# Mutating a minibinder against a cupin domain

The starting design is a 77-residue minibinder whose three helices and short tail rest mostly against loops and strands of its target, a cupin type-2 domain-containing protein from Hyphomicrobiales.

Target: MLQALSALVGGGALAAVSPSAEAKDASELPPPKRALTGRNEAGKSVFKSFDVTSKVVEIDANPGLTFYELYRTEGVPALTGLEPDPMLPGTKGFPGPGGTIFRLISYPPKRPEGYKPPPGVTFESGLKELSDKLPGMGDHFDRSAPGMHTTDTIDYGVVVRGEMTLELDDGEKVHLRQGDCIVQNGTRHRWRNPLPEPCLMAFISVGGKRG

Starting design: GDEGLSPEERERRRLRREDDEEIAKLDKAFAPLAHLKEAVRKSGALSEEEKRRAVAEIEAAMNSPKLLPLVMKAMNF

Backbone model:
């Protein structure tokens, strides 16, 4: 999850741009919008909003690592269509048991040779920032094997743009391309972006219990 | 092989291989620190306070001017 990025996507000043021109460079995709549906008082389906989520989290220690926090549930959701947006109170890093979190993550490009982290950043300060901004997120990293982490979740994922390497124990890995899907079944893993362009991934995390 | 791949596909394949090789070398370089931390934690000869101090010093080495860039690179930071 902690990755370096040379480019930042945080609500660009794109206006009236044709779809092909706006999407001509995958590394510069616009921030994702969230369509949120619900019901009006007559019971008809309506859009409650269609906008970039207000819950965009940028990690200063890892420039360009950006979380677009879209939705969450705490248990069995009430399907009234009238529930308040659960994202209004804030964000959290991982769901509790039975809960879910839906987010997109923009992972920075692979850093060039000789890259140095921002001044003053340490391993500890980077994880602290992550946990401060996404409570609990930094608690799961293995300090003995940088980047490796295990969470108490099942994560459904898809590569929206770019590529990603998923590594497990003992050097086992797969190279994921756009459209490839992941079921991260609560195992120790690491994400690495091998390309000089950002990788955008979508995730739904489901809180589980360790056996 | 590479026959039939576009120039872009060949370049992406090369970059993936280079990254795989890079991370394998970094993991090999960091393995002694991980092993040392585990040995400290398992020691019957050290008090809990001594274990905490020793692990803290080993982790602090990851922040040294020479190692920190490599740690962050291994984390794709």
């Amino acid at each position: 999850m902690l990755q370096a990025l040379s480019a930042l996507v945080g609500g660009g000043a794109l206006a009236a741009v044709s779809p092909s021109a706006e999407a001509k460079d995958a590394s510069e995709l616009p921030p994702p919008k969230r369509a949120l549906t619900g019901r009006n008082e007559a019971g008809k389906s309506v859009f409650k909003s269609f906008d970039v989520t207000s819950k965009v989290v940028e990690i200063d220690a890892n420039p360009g690592l950006t979380f677009y926090e879209l939705y969450r549930t705490e248990g069995v959701p009430a399907l009234t269509g009238l529930e308040p947006d659960p994202m209004l109170p804030g964000t959290k890093g991982f769901p509790g048991p039975g809960g879910t979190i839906f987010r997109l993550i923009s992972y920075p490009p692979k850093r060039p040779e000789g890259y140095k982290p921002p001044p003053g950043v340490t391993f500890e300060s980077g994880l602290k920032e992550l946990s401060d901004k996404l409570p609990g997120m930094g608690d799961h990293f293995d300090r003995s094997a940088p980047g490796m982490h295990t969470t108490d979740t099942i994560d459904y994922g898809v590569v929206v743009r770019g590529e990603m390497t998923l590594e497990l124990d003992d050097g086992e890995k797969v190279h994921l391309r756009q459209g490839d899907c992941i079921v991260q079944n609560g195992t120790r893993h690491r994400w690495r972006n091998p390309l000089p362009e950002p990788c955008l991934m979508a995730f739904i995390s489901v809180g589980g219990k360790r056996g | 092989g590479d026959e039939g791949l576009s120039p872009e596909e060949r370049e992406r394949r090369r970059l993936r291989r280079e990254d795989d090789e890079e991370i394998a070398k970094l993991d090999k370089a960091f393995a002694p620190l991980a092993h040392l931390k585990e040995a400290v934690r398992k020691s019957g000869a050290l008090s809990e306070e001594e274990k905490r101090r020793a692990v803290a010093e080993i982790e602090a080495a990851m922040n040294s001017p020479k190692l920190l860039p490599l740690v962050m690179k291994a984390m794709n930071f």

Along binder helix 1, Arg12 and Arg16 form salt bridges with target Glu163, while Asp19, Glu22 and Asp27 meet a basic patch made of target Lys110, Arg190 and Arg192. Helix 2 lies near target Thr122, Phe123 and Glu124, and helix 3 reaches target Pro117 and Pro146.

Every structure here is predicted, and every binding verdict is computed from those structures rather than measured. Each variant is compared with the parent sequence, the best design so far. Residues belong to the binder unless assigned to the target.

## 1. Asn76→Gln

Q: In your opinion, does Asn76→Gln push predicted affinity up or down?

A: Up. In the tail, Asn76 only grazes the target, whereas the longer Gln76 rests against target Tyr107. The binder also shifts, bringing Lys37 and Glu59 into polar contacts with target Arg143, so the benefit may not be purely local. Gln76 is carried forward.

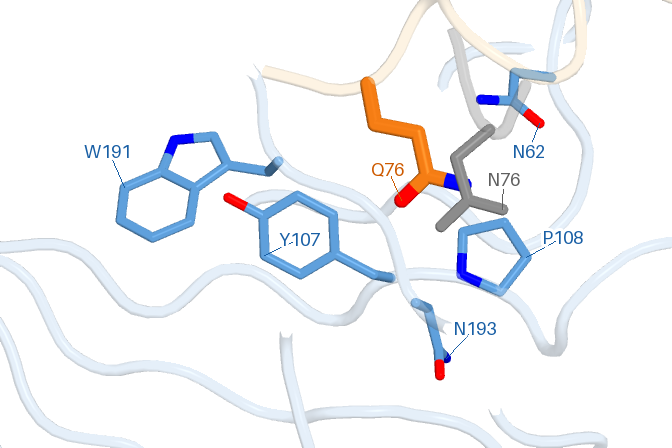
Asn76→Gln with the old binder laid onto the new pose, showing the old side chain in gray, the new in orange, and target residues including Asn62 and Tyr107 in blue. Here and below, any dashes link polar atoms that lie close in one sampled model; the text counts only contacts that most of the models share.

## 2. Glu22→Arg/Phe30→Trp

Q: Does the Glu22→Arg/Phe30→Trp variant gain or lose predicted affinity?

A: It loses a great deal, and no reliable pose emerges. In the parent's helix 1, Glu22 pairs with target Lys110 and Phe30 lies against target Pro146. Arginine may repel the lysine and tryptophan may be too bulky, but their effects cannot be separated.

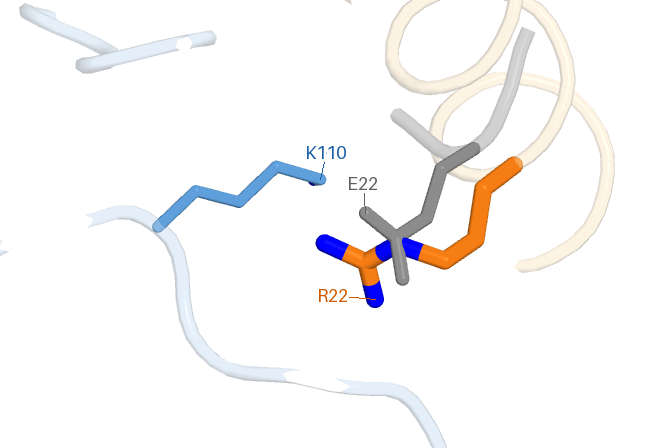
Glu22→Arg beside target Lys110, with the variant laid onto the parent's pose.

## 3. Asn63→His

Q: How would you characterise the effect of Asn63→His on modelled binding?

A: Unfavourable: modelled binding suffers. Asn63 in helix 2 hydrogen-bonds to target Glu124 and the backbone of target Phe123. Histidine merely leans on that phenylalanine, and the binder shifts, losing polar links to target Arg143. The ring probably cannot reproduce the small amide's bonding geometry.

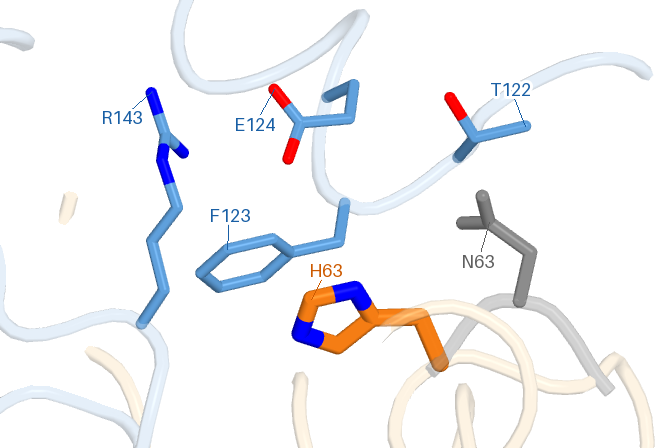
Asn63→His among target Thr122, Phe123, Glu124 and Arg143.

## 4. Phe30→Asp

Q: Up, down or flat: where does Phe30→Asp send predicted binding?

A: Far down. The binder can no longer be placed with confidence. A short, charged side chain is probably a poor substitute for the ring that covers target Pro146, and here the loss traces to position 30 alone.

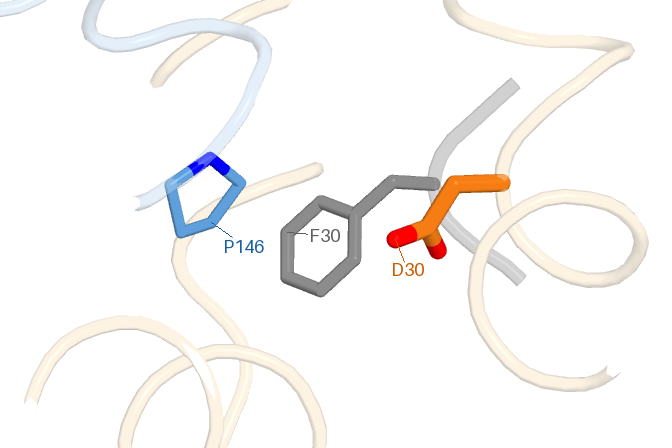
Phe30→Asp beside target Pro146.

## 5. Pro69→Phe

Q: True or false: Pro69→Phe would cost the binder some predicted binding.

A: False; predicted binding improves. Pro69 in helix 3 touches target Pro117, while phenylalanine reaches target Glu113 and Tyr115. Elsewhere, Leu26 meets target Pro146 and Phe30 meets target Phe123, perhaps outweighing the lost salt bridge between Asp19 and target Lys110. Phe69 joins the parent sequence.

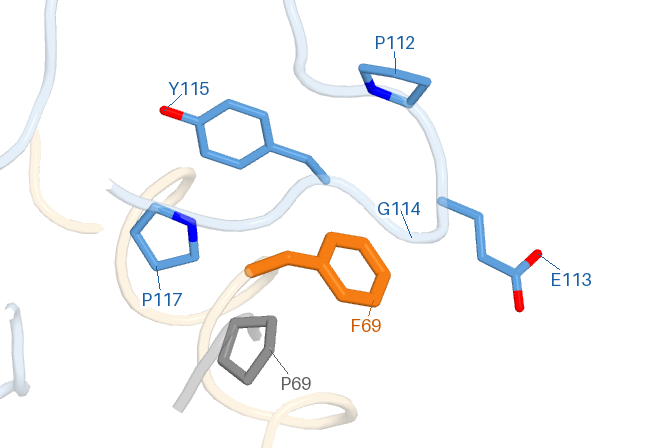
Pro69→Phe near target Glu113, Tyr115 and Pro117.

## 6. Arg16→Ile/Arg41→Glu

Q: Do you think Arg16→Ile/Arg41→Glu moves computed affinity up or down?

A: Up. Ile16 gives up the salt bridge to target Glu163 but stays against target His175 and Pro194, a surface that plausibly suits a nonpolar side chain. Nearby, Glu9 gains a salt bridge with target Arg177. Position 41, also in helix 1, makes no lasting contact in either form, yet neither mutation can be credited alone. Both are kept.

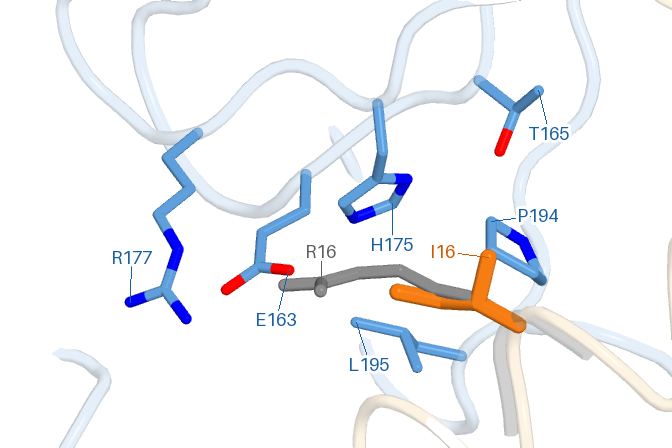
Arg16→Ile near target Glu163, His175 and Pro194.

## 7. Phe69→Pro

Q: Is the Phe69→Pro variant predicted to gain or lose affinity?

A: It is predicted to gain. Position 69 leaves target Tyr115 and returns to target Pro117. Opposite swaps have now each helped, in parents that differ at positions 16 and 41, and the contacts do not explain why. Pro69 is restored to the parent sequence.

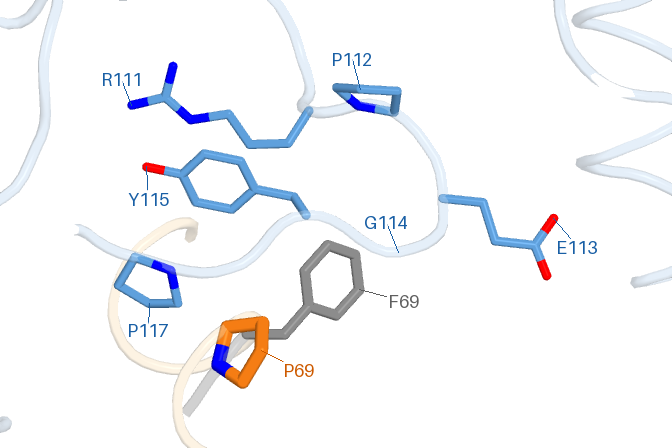
Phe69→Pro near target Tyr115 and Pro117.

## 8. Met72→Tyr

Q: Characterise the predicted effect of Met72→Tyr on binding.

A: Neutral: predicted binding is about the same. Met72 in helix 3 touches target Ala61, Pro117 and Val121. Tyrosine keeps these partners and adds hydrogen bonds to the backbone of target Thr122 and Gly126. Those bonds may only repay the cost of taking polar groups out of water. Met72 stays.

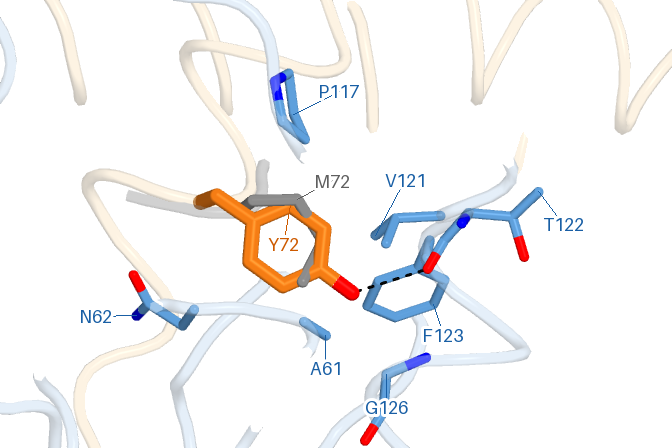
Met72→Tyr among target Ala61, Pro117, Val121, Thr122 and Gly126.

## 9. Glu21→Ala

Q: Answer with up, down or flat: how does Glu21→Ala affect modelled binding?

A: Flat. Neither side chain at this helix 1 position holds a contact with the target, so removing the charge probably leaves the interface undisturbed. The mutation is not kept.

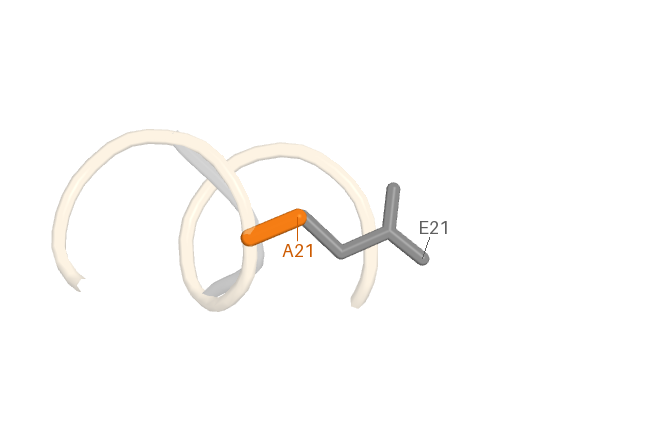
Glu21→Ala, with no target residue close enough to draw.

## 10. Arg12→Gln

Q: True or false: Arg12→Gln is expected to weaken binding.

A: False; predicted binding is retained. Arg12 pairs with target Glu163 but sits near the like charge of target Arg177. Neutral glutamine hydrogen-bonds to both, while Glu9 loses its salt bridge to that same target arginine. The gains and losses seem to cancel, and Arg12 remains.

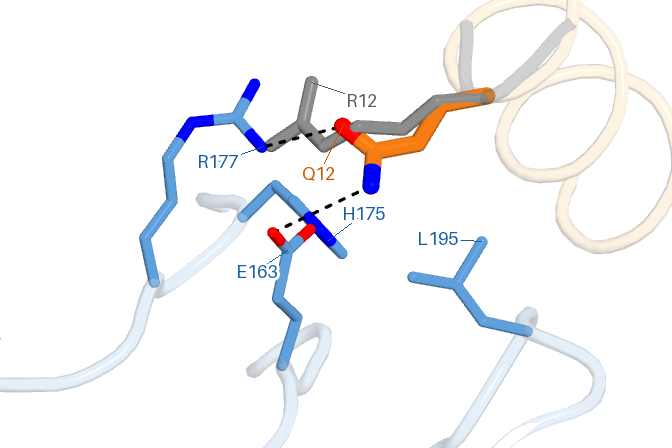
Arg12→Gln near target Glu163, Arg177 and Leu195.

## 11. Gln76→Ile

Q: Would you say Gln76→Ile pushes predicted affinity up or down?

A: Neither direction, it seems. Isoleucine keeps the contact with target Tyr107 and adds target Leu65 and Trp191. These are natural neighbours for a nonpolar side chain, so the contacts leave the lack of gain unexplained. Gln76 stays.

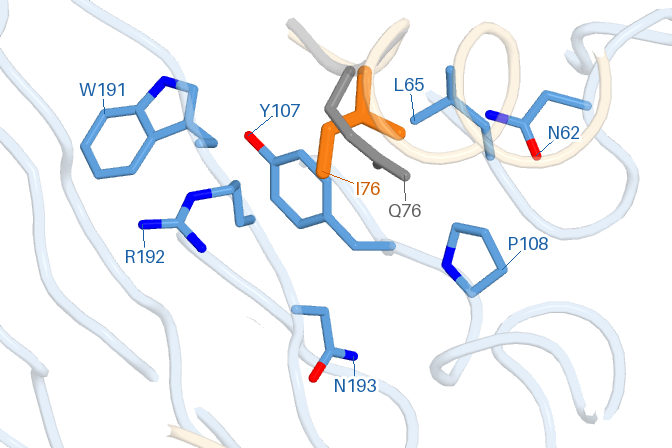
Gln76→Ile among target Leu65, Tyr107 and Trp191.

## 12. Leu15→Phe

Q: Tell me whether the Leu15→Phe variant gains or loses computed affinity.

A: Neither; computed affinity hardly moves. Leu15 in helix 1 rests on target Leu195, and the larger ring also reaches target Pro196. Meanwhile Asp19 loses its salt bridge to target Lys110, which may offset the added packing. The parent sequence stands.

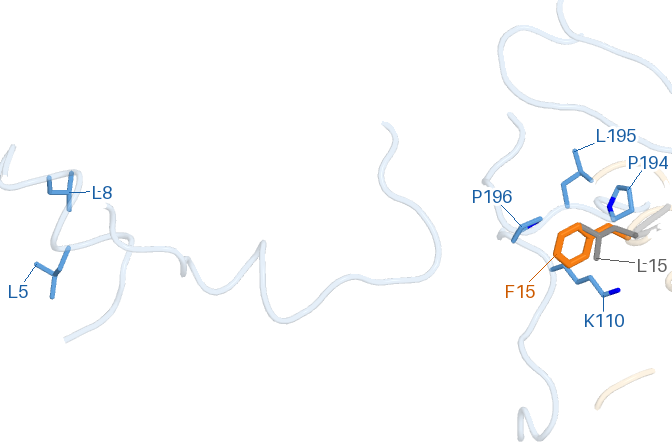
Leu15→Phe near target Lys110, Leu195 and Pro196.

## 13. Glu18→Val/His35→Leu

Q: What effect does Glu18→Val/His35→Leu have on modelled binding?

A: A neutral one. Val18 just brushes target Lys110, where glutamate has no regular partner, and Leu35 drops histidine's faint contact with target Ser144. Both helix 1 sites appear too peripheral for nonpolar side chains to pay off, and neither mutation is kept.

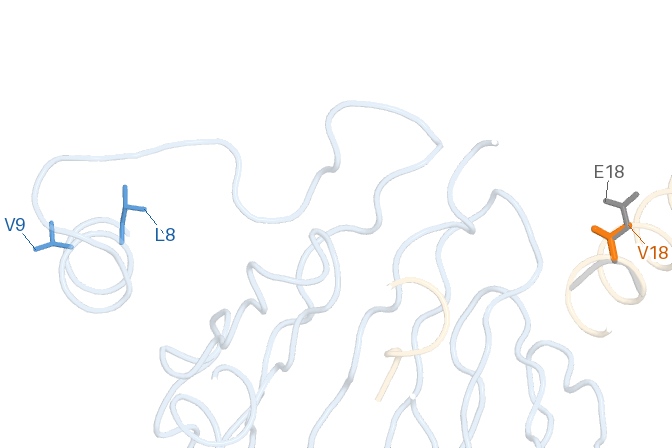
Glu18→Val near target Leu8 and Val9.

## 14. Phe77→Ile

Q: Is predicted binding up, down or flat with Phe77→Ile?

A: Flat. The binder's last residue nestles among target Phe67, Met137, Phe141 and His149, its backbone hydrogen-bonded to target Tyr107. Isoleucine preserves all this and also touches target Phe94, suggesting that the pocket accepts hydrophobic bulk with or without a ring. Phe77 remains.

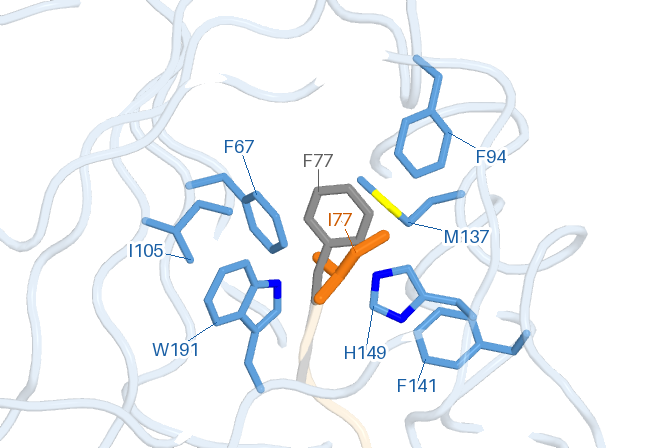
Phe77→Ile among target Phe67, Phe94, Met137, Phe141 and His149.

## 15. Asp19→Pro

Q: True or false: Asp19→Pro would cost some of the modelled binding.

A: True, modelled binding weakens. Asp19 forms salt bridges with target Lys110 and Arg192 and touches target Pro194, whereas proline holds no lasting contact. Ile16 and Glu22 lose contacts too. Besides removing the charge, proline lacks a backbone NH and may distort helix 1.

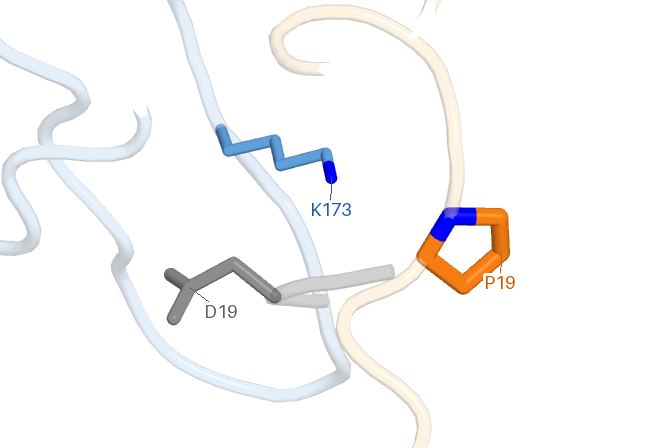
Asp19→Pro near target Lys173, with the old binder laid onto the new pose.

## 16. Gln76→Asn

Q: In your view, does Gln76→Asn send computed affinity up or down?

A: Neither, apparently. Asn76 now lies against target Tyr107 and Trp191, hydrogen-bonding to the latter's backbone and to target Asn62. It is much better seated than in the starting design, so glutamine's earlier advantage probably depends on the surrounding sequence and pose. Gln76 is retained.

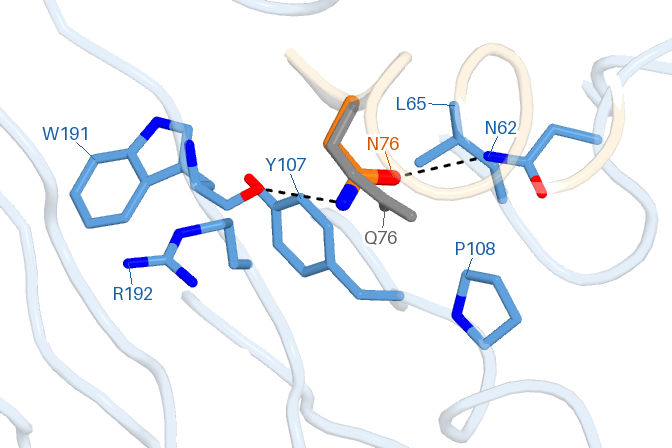
Gln76→Asn among target Asn62, Tyr107 and Trp191.

## 17. Ala61→Glu

Q: Does the binder gain or lose predicted affinity with Ala61→Glu?

A: Neither; predicted affinity is essentially unchanged. This helix 2 position has no consistent target partner before or after, so the new charge probably sits in solvent. The mutation is set aside.

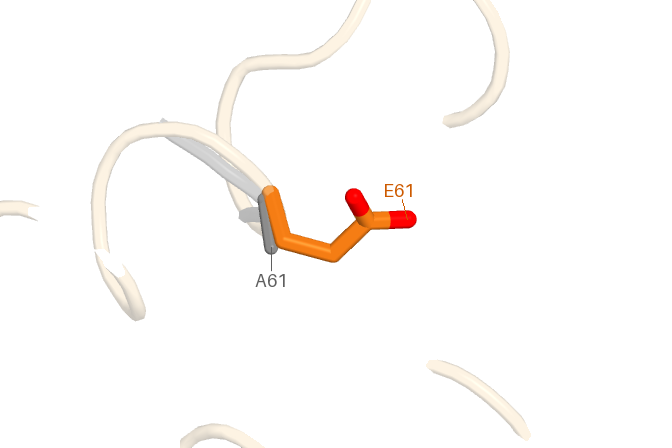
Binder Ala61→Glu, with no target residue near enough to show.

## 18. Arg12→Lys/Val71→Arg

Q: Characterise the effect of Arg12→Lys/Val71→Arg on predicted binding.

A: Unfavourable: predicted binding suffers. Lys12 keeps the salt bridge to target Glu163. In helix 3, Arg71 keeps valine's contacts with target Phe123 and Pro146 and pairs with target Glu124. However, Lys37 loses its own bridge to that glutamate, and Phe30 parts from target Phe123. The long arginine may displace useful neighbours, though neither mutation is tested alone.

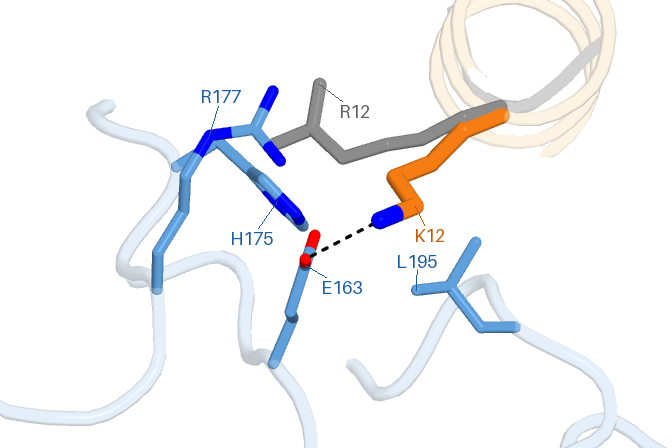
Arg12→Lys near target Glu163, Arg177 and Leu195.

## What this target wants from a binder

The best design is variant 7, which carries Arg16→Ile/Arg41→Glu/Asn76→Gln. Its interface is confidently modelled, and it is predicted to bind far better than the starting design.

Final design: GDEGLSPEERERRRLIREDDEEIAKLDKAFAPLAHLKEAVEKSGALSEEEKRRAVAEIEAAMNSPKLLPLVMKAMQF

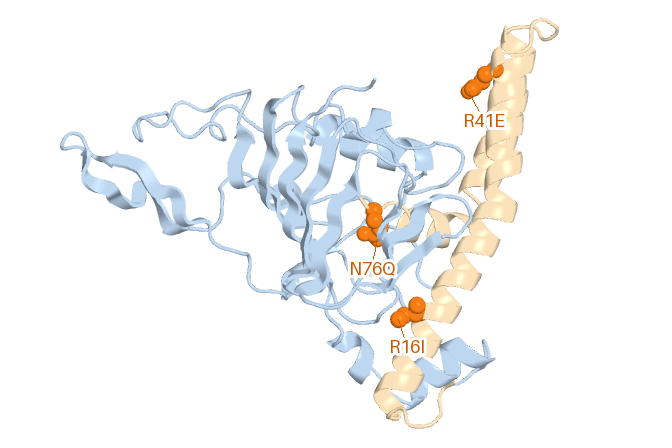
The final complex, with the target pale blue, the binder pale orange and the side chains that differ from the start as orange spheres.

The predictions favour an intact helix 1 that offers acidic side chains at 19, 20, 22 and 27 to target Lys110, Arg190 and Arg192, with the clearest evidence for Asp19. They also favour phenylalanine at 30 against target Phe123 and Pro146, and a small hydrogen-bonding amide at 63. In the tail, Met75 and either phenylalanine or isoleucine at 77 supply hydrophobic packing. Ile16 and Glu41 are favoured as a pair.

There is latitude elsewhere. Position 12 accepts arginine or glutamine, position 76 accepts glutamine, asparagine or isoleucine in the final setting, and the preference at 69 appears to depend on context. Larger rings at 15 and 72 add contacts without predicted gain, and the peripheral changes at 18, 21, 35 and 61 make little difference.

The predictions argue against proline at 19, histidine at 63, the Lys12/Arg71 combination and, most strongly, aspartate at 30 and the Arg22/Trp30 combination.